# Side-chain swaps in a minibinder against an HhH-GPD domain-containing protein

The target was an HhH-GPD domain-containing protein from Mycenaceae.

Target sequence: MPPRKKQKTATAASTASNPSPDFPSASLLTLALTHHPYALSLRSKEHTKTPDALTDLDAWLTTTLSAKIASAQPITKPDMTSLMKWKLARGKSRPTLLGLVASNAEALVMRSTSAALQTVRAATDIDGALLALPDACALRGVGAATASALLTLHPPHLLPFMSDEAAAFFVSSLGGIKYTDAFYAKFARAMRGTVVRLNADLAADAQIWDCMKLERALFALNILRKHGEEGILDADPGSSTSPSGSLKRRRDGGDE

Starting binder sequence: MSKEQLEKLLQMNVNIYFEIKDELDEIIASDDSSEEEKEEAREILENQKEGIKETYEEIKALDN

This is the structural model for those sequences.
């Protein structure tokens, strides 16, 4: 601690603080990202009433809503309501919060989201992108976490969605999740720092990471762990759950 | 964020709190609300109040 704290060499490292030893490796995150559709299906099935609802909303979000944002089309009240349904299906059911979002006037929704997205569109770094928060948070039921679900969709995805699942990986550095704008800013900077670190280890034409992909990787890993299915990531020979495959072979009974 | 930007955010958080408070207080007080609905309403209000407090504290820290 003291050598890292207040020492010139420690402060000369311009990246975010070194990740905890428990933070997922780059190779584990890559595998988790490729399994995001499966992890999402596990969460979708937890909602037994409509088992495909979340996967359908996610498909709509990543195609239709993303295309509207990329082409600067207006975000309507039905768009925000569907986005909120996606967020709550992915996390926890919050019918009162959904009702608050739905209670906003159409004109206010369109003005507030347009202003926030214009700020994100003009931003070249995380600090500029975070200036979008006041406009997005002018809507009833829309705090930074909900706003981030919209804002993360704008390329190059400077802002992450703050899911509980992703935030869980930052407890050692940020403490337990708070649904406040101040906490979101800390989370967003930590996620952005992680993205920069992950890409720094890749050739320029192979730099795949952004805050949207990182959140999806962390979400997938979280869900797989909660369902006892992280082992699916070990299916690839020479799996990256450890630097050597030997740790995989020490699993009791499962190595046959 | 700058102090000016944090002050804008604080104003928005306060405005939203007062826009939603009466509706959520009615849910909390109603015999027609389930305990789960009351707990959700309390959590929404508490998160909003915590956000106001944290943003205010961040502004004060910039004055040091």
């Amino acid at each position: 601690m003291p050598p890292r704290k207040k020492q010139k060499t420690a402060t000369a490292a311009s990246t975010a603080s070194n990740p905890s030893p428990d933070f997922p490796s780059a190779s584990l995150l890559t595998l988790a990202l490729t399994h995001h559709p499966y992890a999402l299906s596990l969460r979708s099935k937890e909602h037994t009433k409509t088992p495909d609802a979340l996967t359908d909303l996610d498909a709509w979000l990543t195609t239709t809503l993303s295309a509207k944002i990329a082409s600067a089309q207006p975000i309507t009240k039905p768009d925000m309501t569907s986005l909120m349904k996606w967020k709550l299906a992915r996390g926890k059911s919050r019918p009162t919060l959904l009702g608050l979002v739905a209670s906003n006037a159409e004109a206010l929704v369109m003005r507030s989201t347009s202003a926030a997205l214009q700020t994100v569109r003009a931003a070249t770094d995380i600090d500029g992108a975070l200036l979008a928060l006041p406009d997005a948070c002018a809507l009833r039921g829309v705090g930074a976490a909900t706003a981030s679900a919209l804002l993360t969709l704008h390329p190059p995805h400077l802002l992450p969605f703050m899911s509980d699942e992703a935030a869980a990986f930052f407890v050692s550095s940020l403490g337990g999740i708070k649904y406040t704008d101040a906490f979101y800013a800390k989370f967003a900077r930590a996620m952005r720092g992680t993205v920069v670190r992950l890409n720094a280890d890749l050739a320029a034409d192979a730099q795949i990471w952004d805050c949207m992909k990182l959140e999806r990787a962390l979400f997938a890993l979280n869900i797989l762990r909660k369902h006892g299915e992280e082992g699916i990531l070990d299916a690839d020979p020479g799996s990256s759950t450890s630097p050597s495959g030997s740790l995989k072979r020490r699993r009791d009974g499962g190595d046959e | 964020m700058s102090k000016e930007q944090l002050e804008k955010l604080l104003q928005m958080n306060v405005n939203i709190y007062f826009e939603i408070k009466d509706e959520l207080d009615e849910i909390i007080a109603s015999d027609d609300s389930s305990e789960e609905e009351k707990e959700e309403a309390r959590e929404i209000l508490e998160n909003q109040k915590e956000g106001i407090k944290e943003t205010y504290e961040e502004i004060k820290a910039l004055d040091n």

All structures and binding outcomes below were computed and would need experiments to confirm them.

## 1. Binder positions 23, 40 and 43

The candidate swapping glutamate 23 to glutamine, glutamate 40 to isoleucine and glutamate 43 to serine was predicted to fall far short of the starting design, which remained the baseline. On the binder's second helix, Glu40 had rested against target Arg94 and Thr96 and hydrogen-bonded to Thr96 and the Thr96–Leu97 backbone. Binder Glu43 had formed a salt bridge with Arg94, while Glu23 only grazed target Leu100.

No reliable binding pose emerged. Removing two carboxylates beside Arg94 was a plausible cause, although the swaps were not separated.

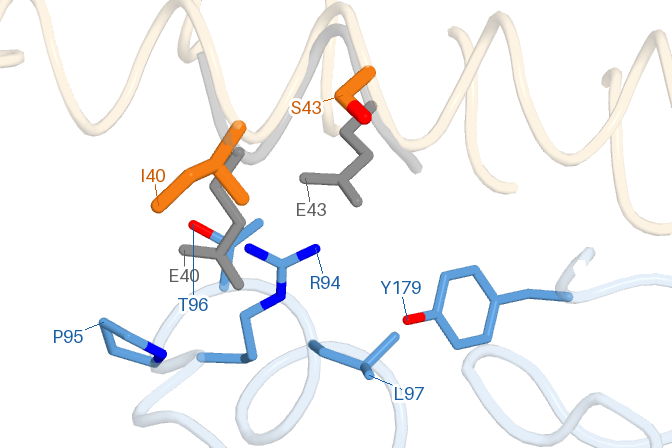
Glutamate 40 to isoleucine and glutamate 43 to serine, overlaid on the earlier pose, with old side chains gray, new ones orange and target residues, including Arg94, Thr96 and Leu97, blue. In every panel, a dashed line is a polar contact in that particular model; a bond that most other predictions lack is treated as absent in the text.

## 2. Binder position 40

With glutamate 40 to leucine alone, predicted binding ended up worse, and the baseline stood. The binder adopted a different pose, in which Leu40 lay against target Leu100. A leucine side chain cannot accept hydrogen bonds from the target backbone at Thr96 and Leu97, which suggested that those bonds had helped position the binder.

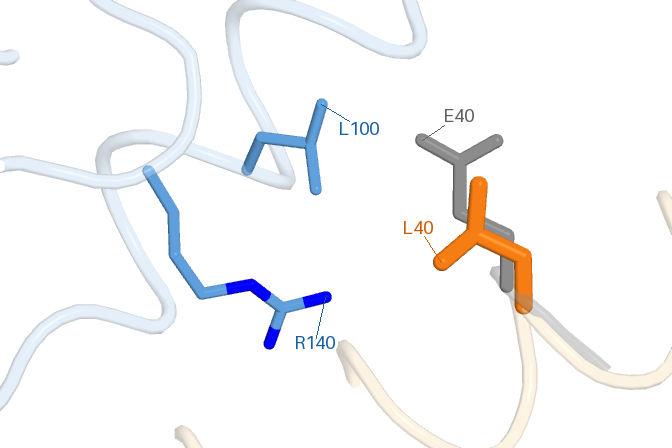
Glutamate 40 to leucine near target Leu100 and Arg140, with the old binder overlaid on the new pose.

## 3. Binder position 5

Against the target, the glutamine 5 to glutamate candidate was predicted to perform worse than the baseline and was dropped. Gln5, on the binder's first helix, had contacted target Leu131, whereas the candidate could not be placed with confidence. A charge beside that hydrophobic residue may have been unfavorable, but there was no dependable structure to check this against.

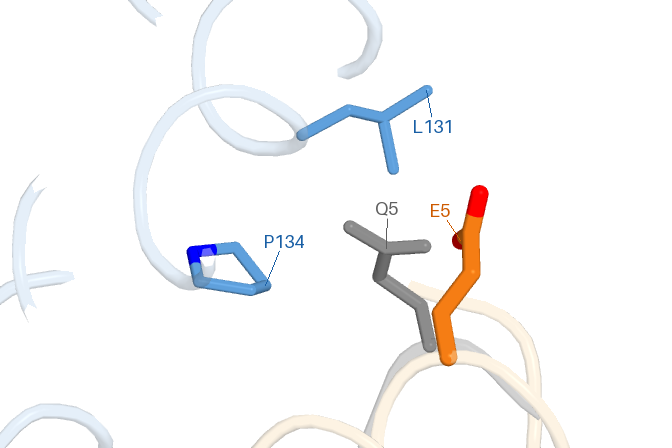
Glutamine 5 to glutamate, overlaid on the earlier pose beside target Leu131 and Pro134.

## 4. Binder positions 5, 20, 40 and 51

Swapping glutamine 5 to tryptophan, isoleucine 20 to tryptophan, glutamate 40 to phenylalanine and glycine 51 to asparagine amounted to a large loss for predicted binding, leaving the baseline unchanged. Binder Gln5 had touched target Leu131, Ile20 had fitted against target Leu100 and Arg140, and Gly51 had scarcely reached target Thr180.

The candidate had no convincing pose. Phenylalanine could not reproduce the hydrogen bonds of Glu40, and the aromatic rings may have crowded the interface, but no single swap could be blamed.

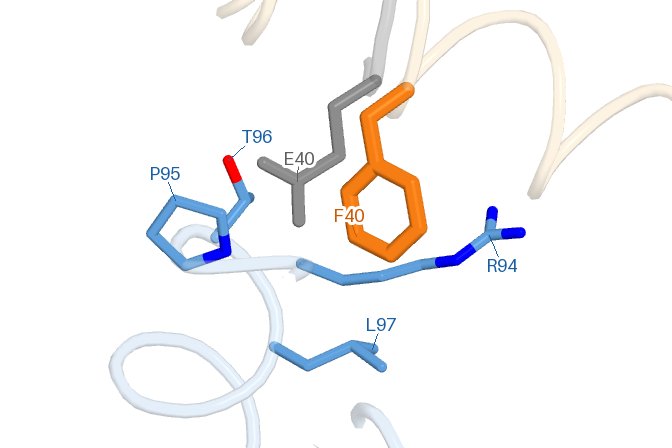
Glutamate 40 to phenylalanine with target Arg94, Pro95, Thr96 and Leu97.

## 5. Binder positions 40, 51 and 54

With glutamate 40 to aspartate, glycine 51 to glutamine and glutamate 54 to aspartate, modelled target engagement improved greatly, and this candidate became the baseline. Binder Asp40 kept the hydrogen bonds to the target's Thr96–Leu97 backbone and added a salt bridge with Arg94, while giving up the other bond to Thr96. Binder Gln51 reached target Thr180 and Asp181 and hydrogen-bonded to the latter's backbone. Binder Asp54 preserved a salt bridge with target Lys178 and a hydrogen bond to Thr180, and also touched Ala182.

Elsewhere, binder Glu36 gained a hydrogen bond to target Ser93 and joined Glu37 against target Pro95. The first helix lost contacts with target Leu131, Asp181 and Arg140. The shorter acids and the new amide may together have seated the second helix more closely.

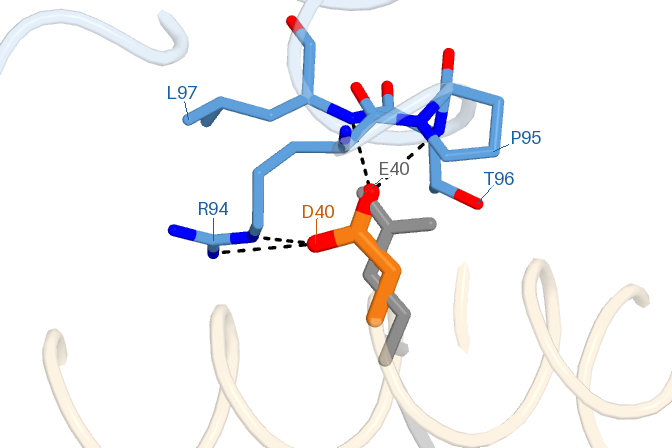
Glutamate 40 to aspartate with target Arg94, Pro95, Thr96 and Leu97.

## 6. Binder position 23

The glutamate 23 to proline candidate paralleled the baseline in predicted binding and was not adopted. Binder Glu23 had only brushed target Leu100, and Pro23 made no lasting contact. Proline can disrupt a helix, but no such cost was evident.

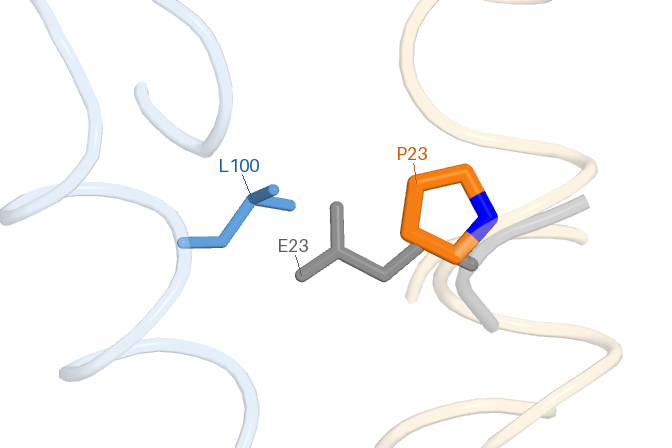
Glutamate 23 to proline near target Leu100.

## 7. Binder position 62

As for leucine 62 to isoleucine, the candidate was expected to bind about as well as before, so the baseline stayed. Neither side chain engaged the target consistently, which probably explained the neutral result of this conservative swap.

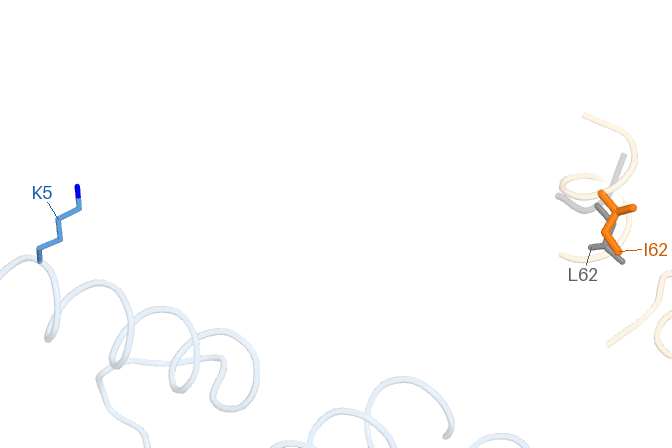
Leucine 62 to isoleucine, shown with target Lys5.

## 8. Binder position 12

The methionine 12 to glutamine candidate was predicted to perform better against the target and became the baseline. Binder Met12 had leaned on target Ala138. Gln12 retained that contact and added a hydrogen bond to the backbone of target Pro134. Glutamine has a similar reach to methionine but can donate a hydrogen bond to a carbonyl, the likely source of the gain.

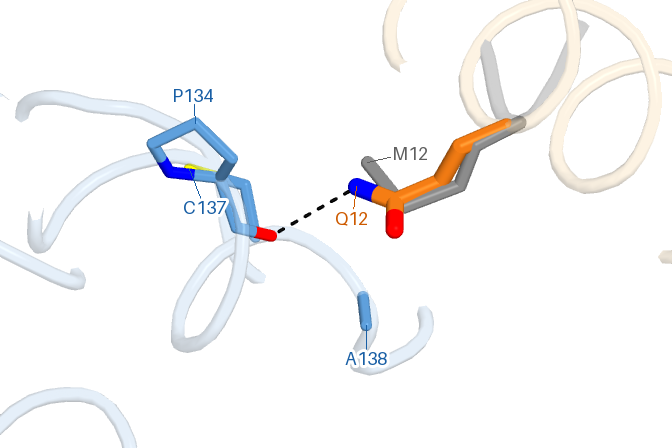
Methionine 12 to glutamine with target Pro134, Cys137 and Ala138.

## 9. Binder positions 9, 44 and 54

Together, leucine 9 to glycine, isoleucine 44 to tyrosine and aspartate 54 to leucine were a large loss for computed binding and were discarded. Binder Gly9 lost the leucine's contact with target Pro134. Binder Ile44 had nestled against target Thr96, Leu97 and Leu100; Tyr44 kept both leucines but left Thr96 and hydrogen-bonded to the backbone of target Gly141. Binder Leu54 still touched target Thr180, without the hydrogen bond or the Lys178 salt bridge.

Binder Asp40 also lost its bond to the Leu97 backbone. New contacts, including a salt bridge between binder Lys8 and target Asp135, apparently could not offset losses along both helices.

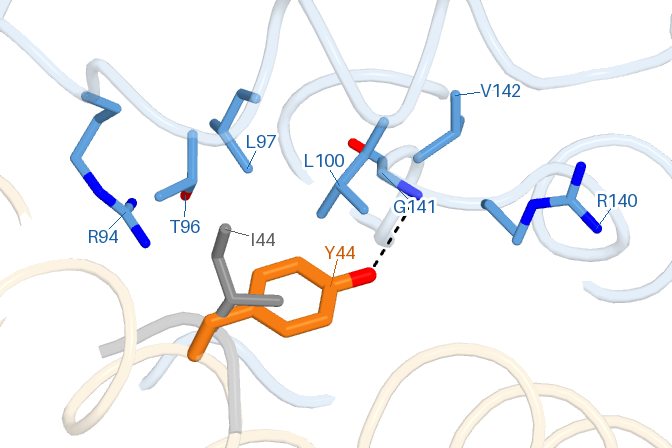
Isoleucine 44 to tyrosine among target residues including Thr96, Leu97, Leu100 and Gly141.

## 10. Binder position 12

Swapping glutamine 12 to lysine reduced predicted target engagement, and the baseline kept Gln12. Binder Lys12 only skimmed target Pro134 and Asp135, forfeiting the backbone hydrogen bond and the Ala138 contact. Binder Ile20 also came away from target Leu100. This site appeared to suit a neutral amide better than either methionine or a positive charge, despite the nearby aspartate.

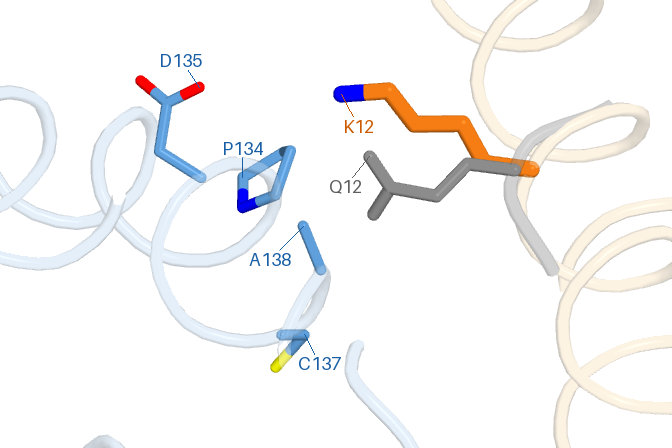
Glutamine 12 to lysine with target Pro134, Asp135, Cys137 and Ala138.

## 11. Binder positions 13, 16, 49 and 58

The candidate combining asparagine 13 to serine, isoleucine 16 to leucine, lysine 49 to arginine and glutamate 58 to leucine outperformed the baseline in predicted binding and replaced it. Binder Ile16 had contacted target Ala138, whereas Leu16 lay against target Arg140, which also gained a salt bridge with binder Glu23.

Binder positions 13 and 49 made no persistent contact before or after, and position 58 stayed at the fringe of target Ala182. Repacking around Arg140 was the most visible explanation, although no swap was isolated.

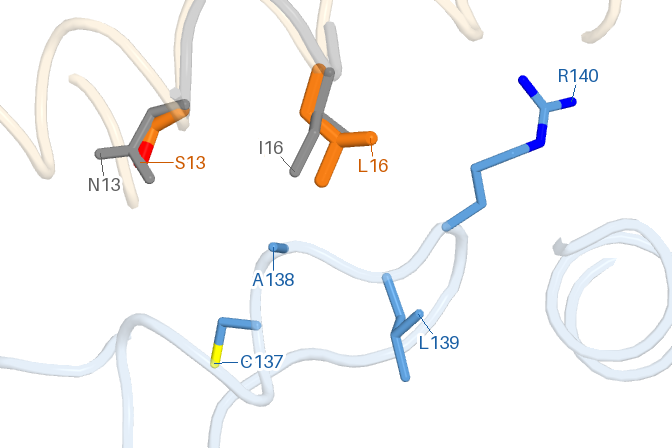
Isoleucine 16 to leucine and asparagine 13 to serine with target Cys137 through Arg140.

## 12. Binder positions 9, 16, 36 and 37

With leucine 9 to alanine, leucine 16 to phenylalanine, glutamate 36 to aspartate and glutamate 37 to lysine, modelled binding ended up far worse, and the baseline held. Binder Ala9 no longer reached target Pro134. Binder Asp36 lost the hydrogen bond to target Ser93 and most of the contact with Pro95. Binder Phe16 and Lys37 kept their predecessors' contacts.

In addition, binder Gln12 lost its hold on target Pro134 and Ala138, and Ile20 left target Leu100. Shortened side chains, perhaps with displacement by the phenylalanine ring, may have loosened the fit.

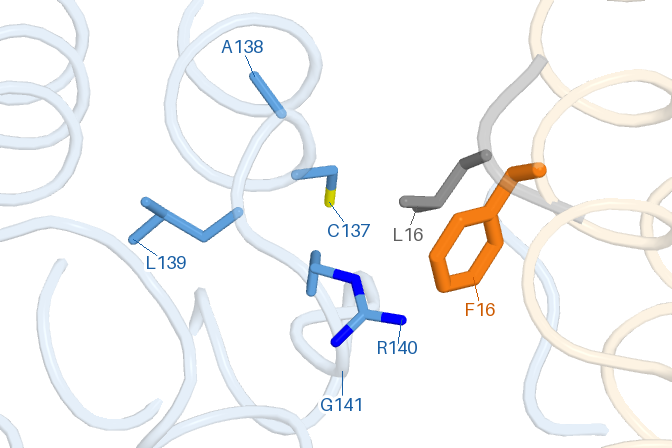
Leucine 16 to phenylalanine with target Cys137 through Gly141.

## 13. Binder position 37

The glutamate 37 to glycine candidate was predicted to perform on par with the baseline and was not carried forward. Binder Gly37 lost the contact with target Pro95, but its own backbone still hydrogen-bonded to target Thr96. Binder Met1 also settled against target Pro134. The Glu37 side chain therefore seemed largely dispensable.

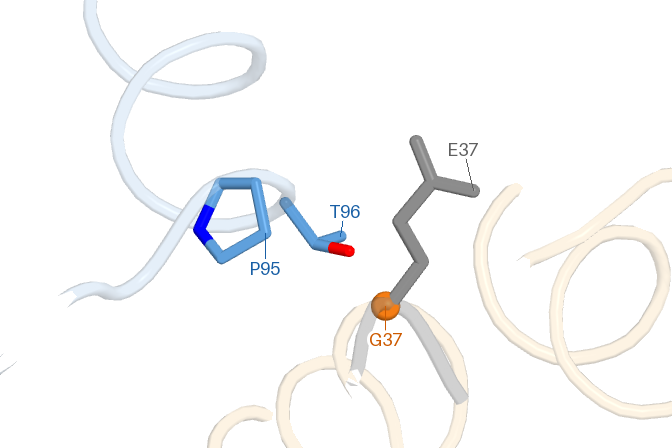
Glutamate 37 to glycine with target Pro95 and Thr96.

## 14. Binder positions 20, 23, 47 and 50

Isoleucine 20 to leucine, glutamate 23 to proline, asparagine 47 to aspartate and glutamate 50 to aspartate made little difference to predicted binding, and the baseline was retained. Binder Leu20 preserved the contacts with target Leu100 and Arg140, Asp47 stayed against target Tyr179, and position 50 remained marginal. Pro23 removed the salt bridge with Arg140, suggesting that this bridge contributed little or that the other swaps compensated.

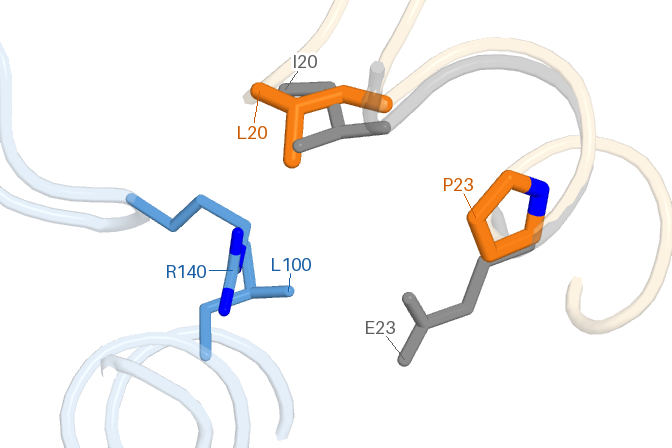
Isoleucine 20 to leucine and glutamate 23 to proline with target Leu100 and Arg140.

## 15. Binder positions 1, 36, 44 and 58

Swapping methionine 1 to phenylalanine, glutamate 36 to arginine, isoleucine 44 to valine and leucine 58 to phenylalanine sharply reduced computed target engagement, and the baseline remained. No trustworthy pose was obtained, so the cause was uncertain. Binder Arg36 reversed the charge of a residue that had engaged target Ser93 and Pro95, while Val44 trimmed the side chain facing target Thr96, Leu97 and Leu100. Binder Met1 and Leu58 had made only glancing contacts.

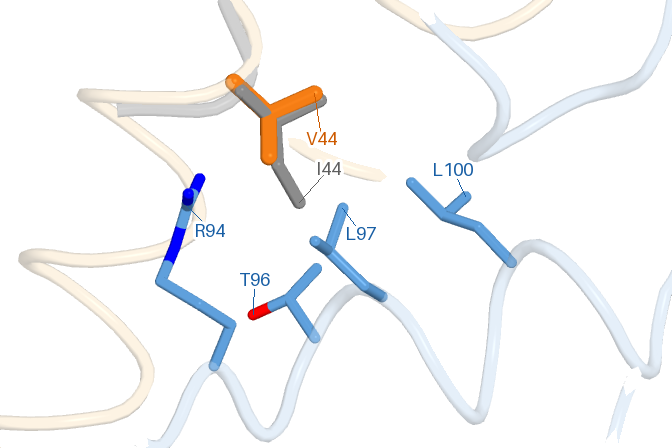
Isoleucine 44 to valine with target Arg94, Thr96, Leu97 and Leu100.

## The final design and what the predictions favored

Candidate 11 was the best overall, with a confidently modelled interface and far better predicted binding than the start. It carried Asp40, Gln51 and Asp54 from candidate 5, Gln12 from candidate 8, and its own Ser13, Leu16, Arg49 and Leu58.

Final binder sequence: MSKEQLEKLLQQSVNLYFEIKDELDEIIASDDSSEEEKEDAREILENQREQIKDTYELIKALDN

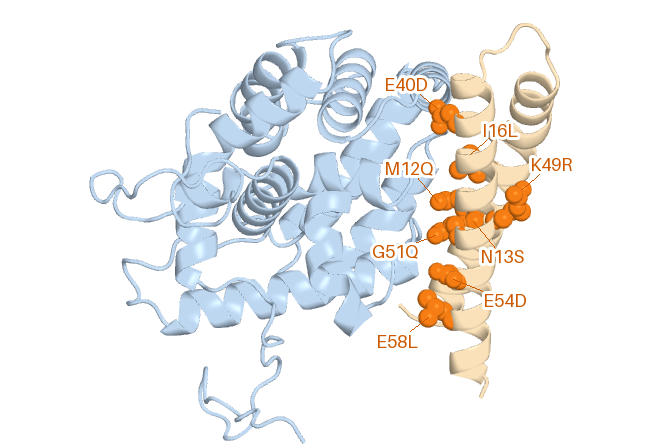
The final complex, with the target pale blue, the binder pale orange and side chains that differ from the start as orange spheres.

On the binder's second helix, the predictions favored acidic side chains facing target Lys92 through Leu97. Binder Asp40 paired with Arg94 and bonded to the target backbone, flanked by Glu36 and Glu43, while Ile44 covered target Leu97 and Leu100. Further along, binder Asn47, Gln51 and Asp54 met target Lys178 through Ala182, with an amide at 51 for the backbone and an acid at 54 for the lysine.

On the first helix, they favored a neutral hydrogen-bond donor at position 12, the only gain traced to a single swap. Aliphatic side chains at binder positions 9, 16, 20 and 24 covered target Pro134, Arg140 and Leu100. Binder positions 23, 37 and 62 tolerated the single swaps tried.

The predictions disfavored a hydrophobic residue at binder position 40, lysine at 12 and glutamate at 5. Combined swaps also argued, less directly, against shrinking Leu9, resizing Ile44, shortening Glu36 or reversing its charge, removing the acid at 54, and placing aromatic rings at 16 or 20.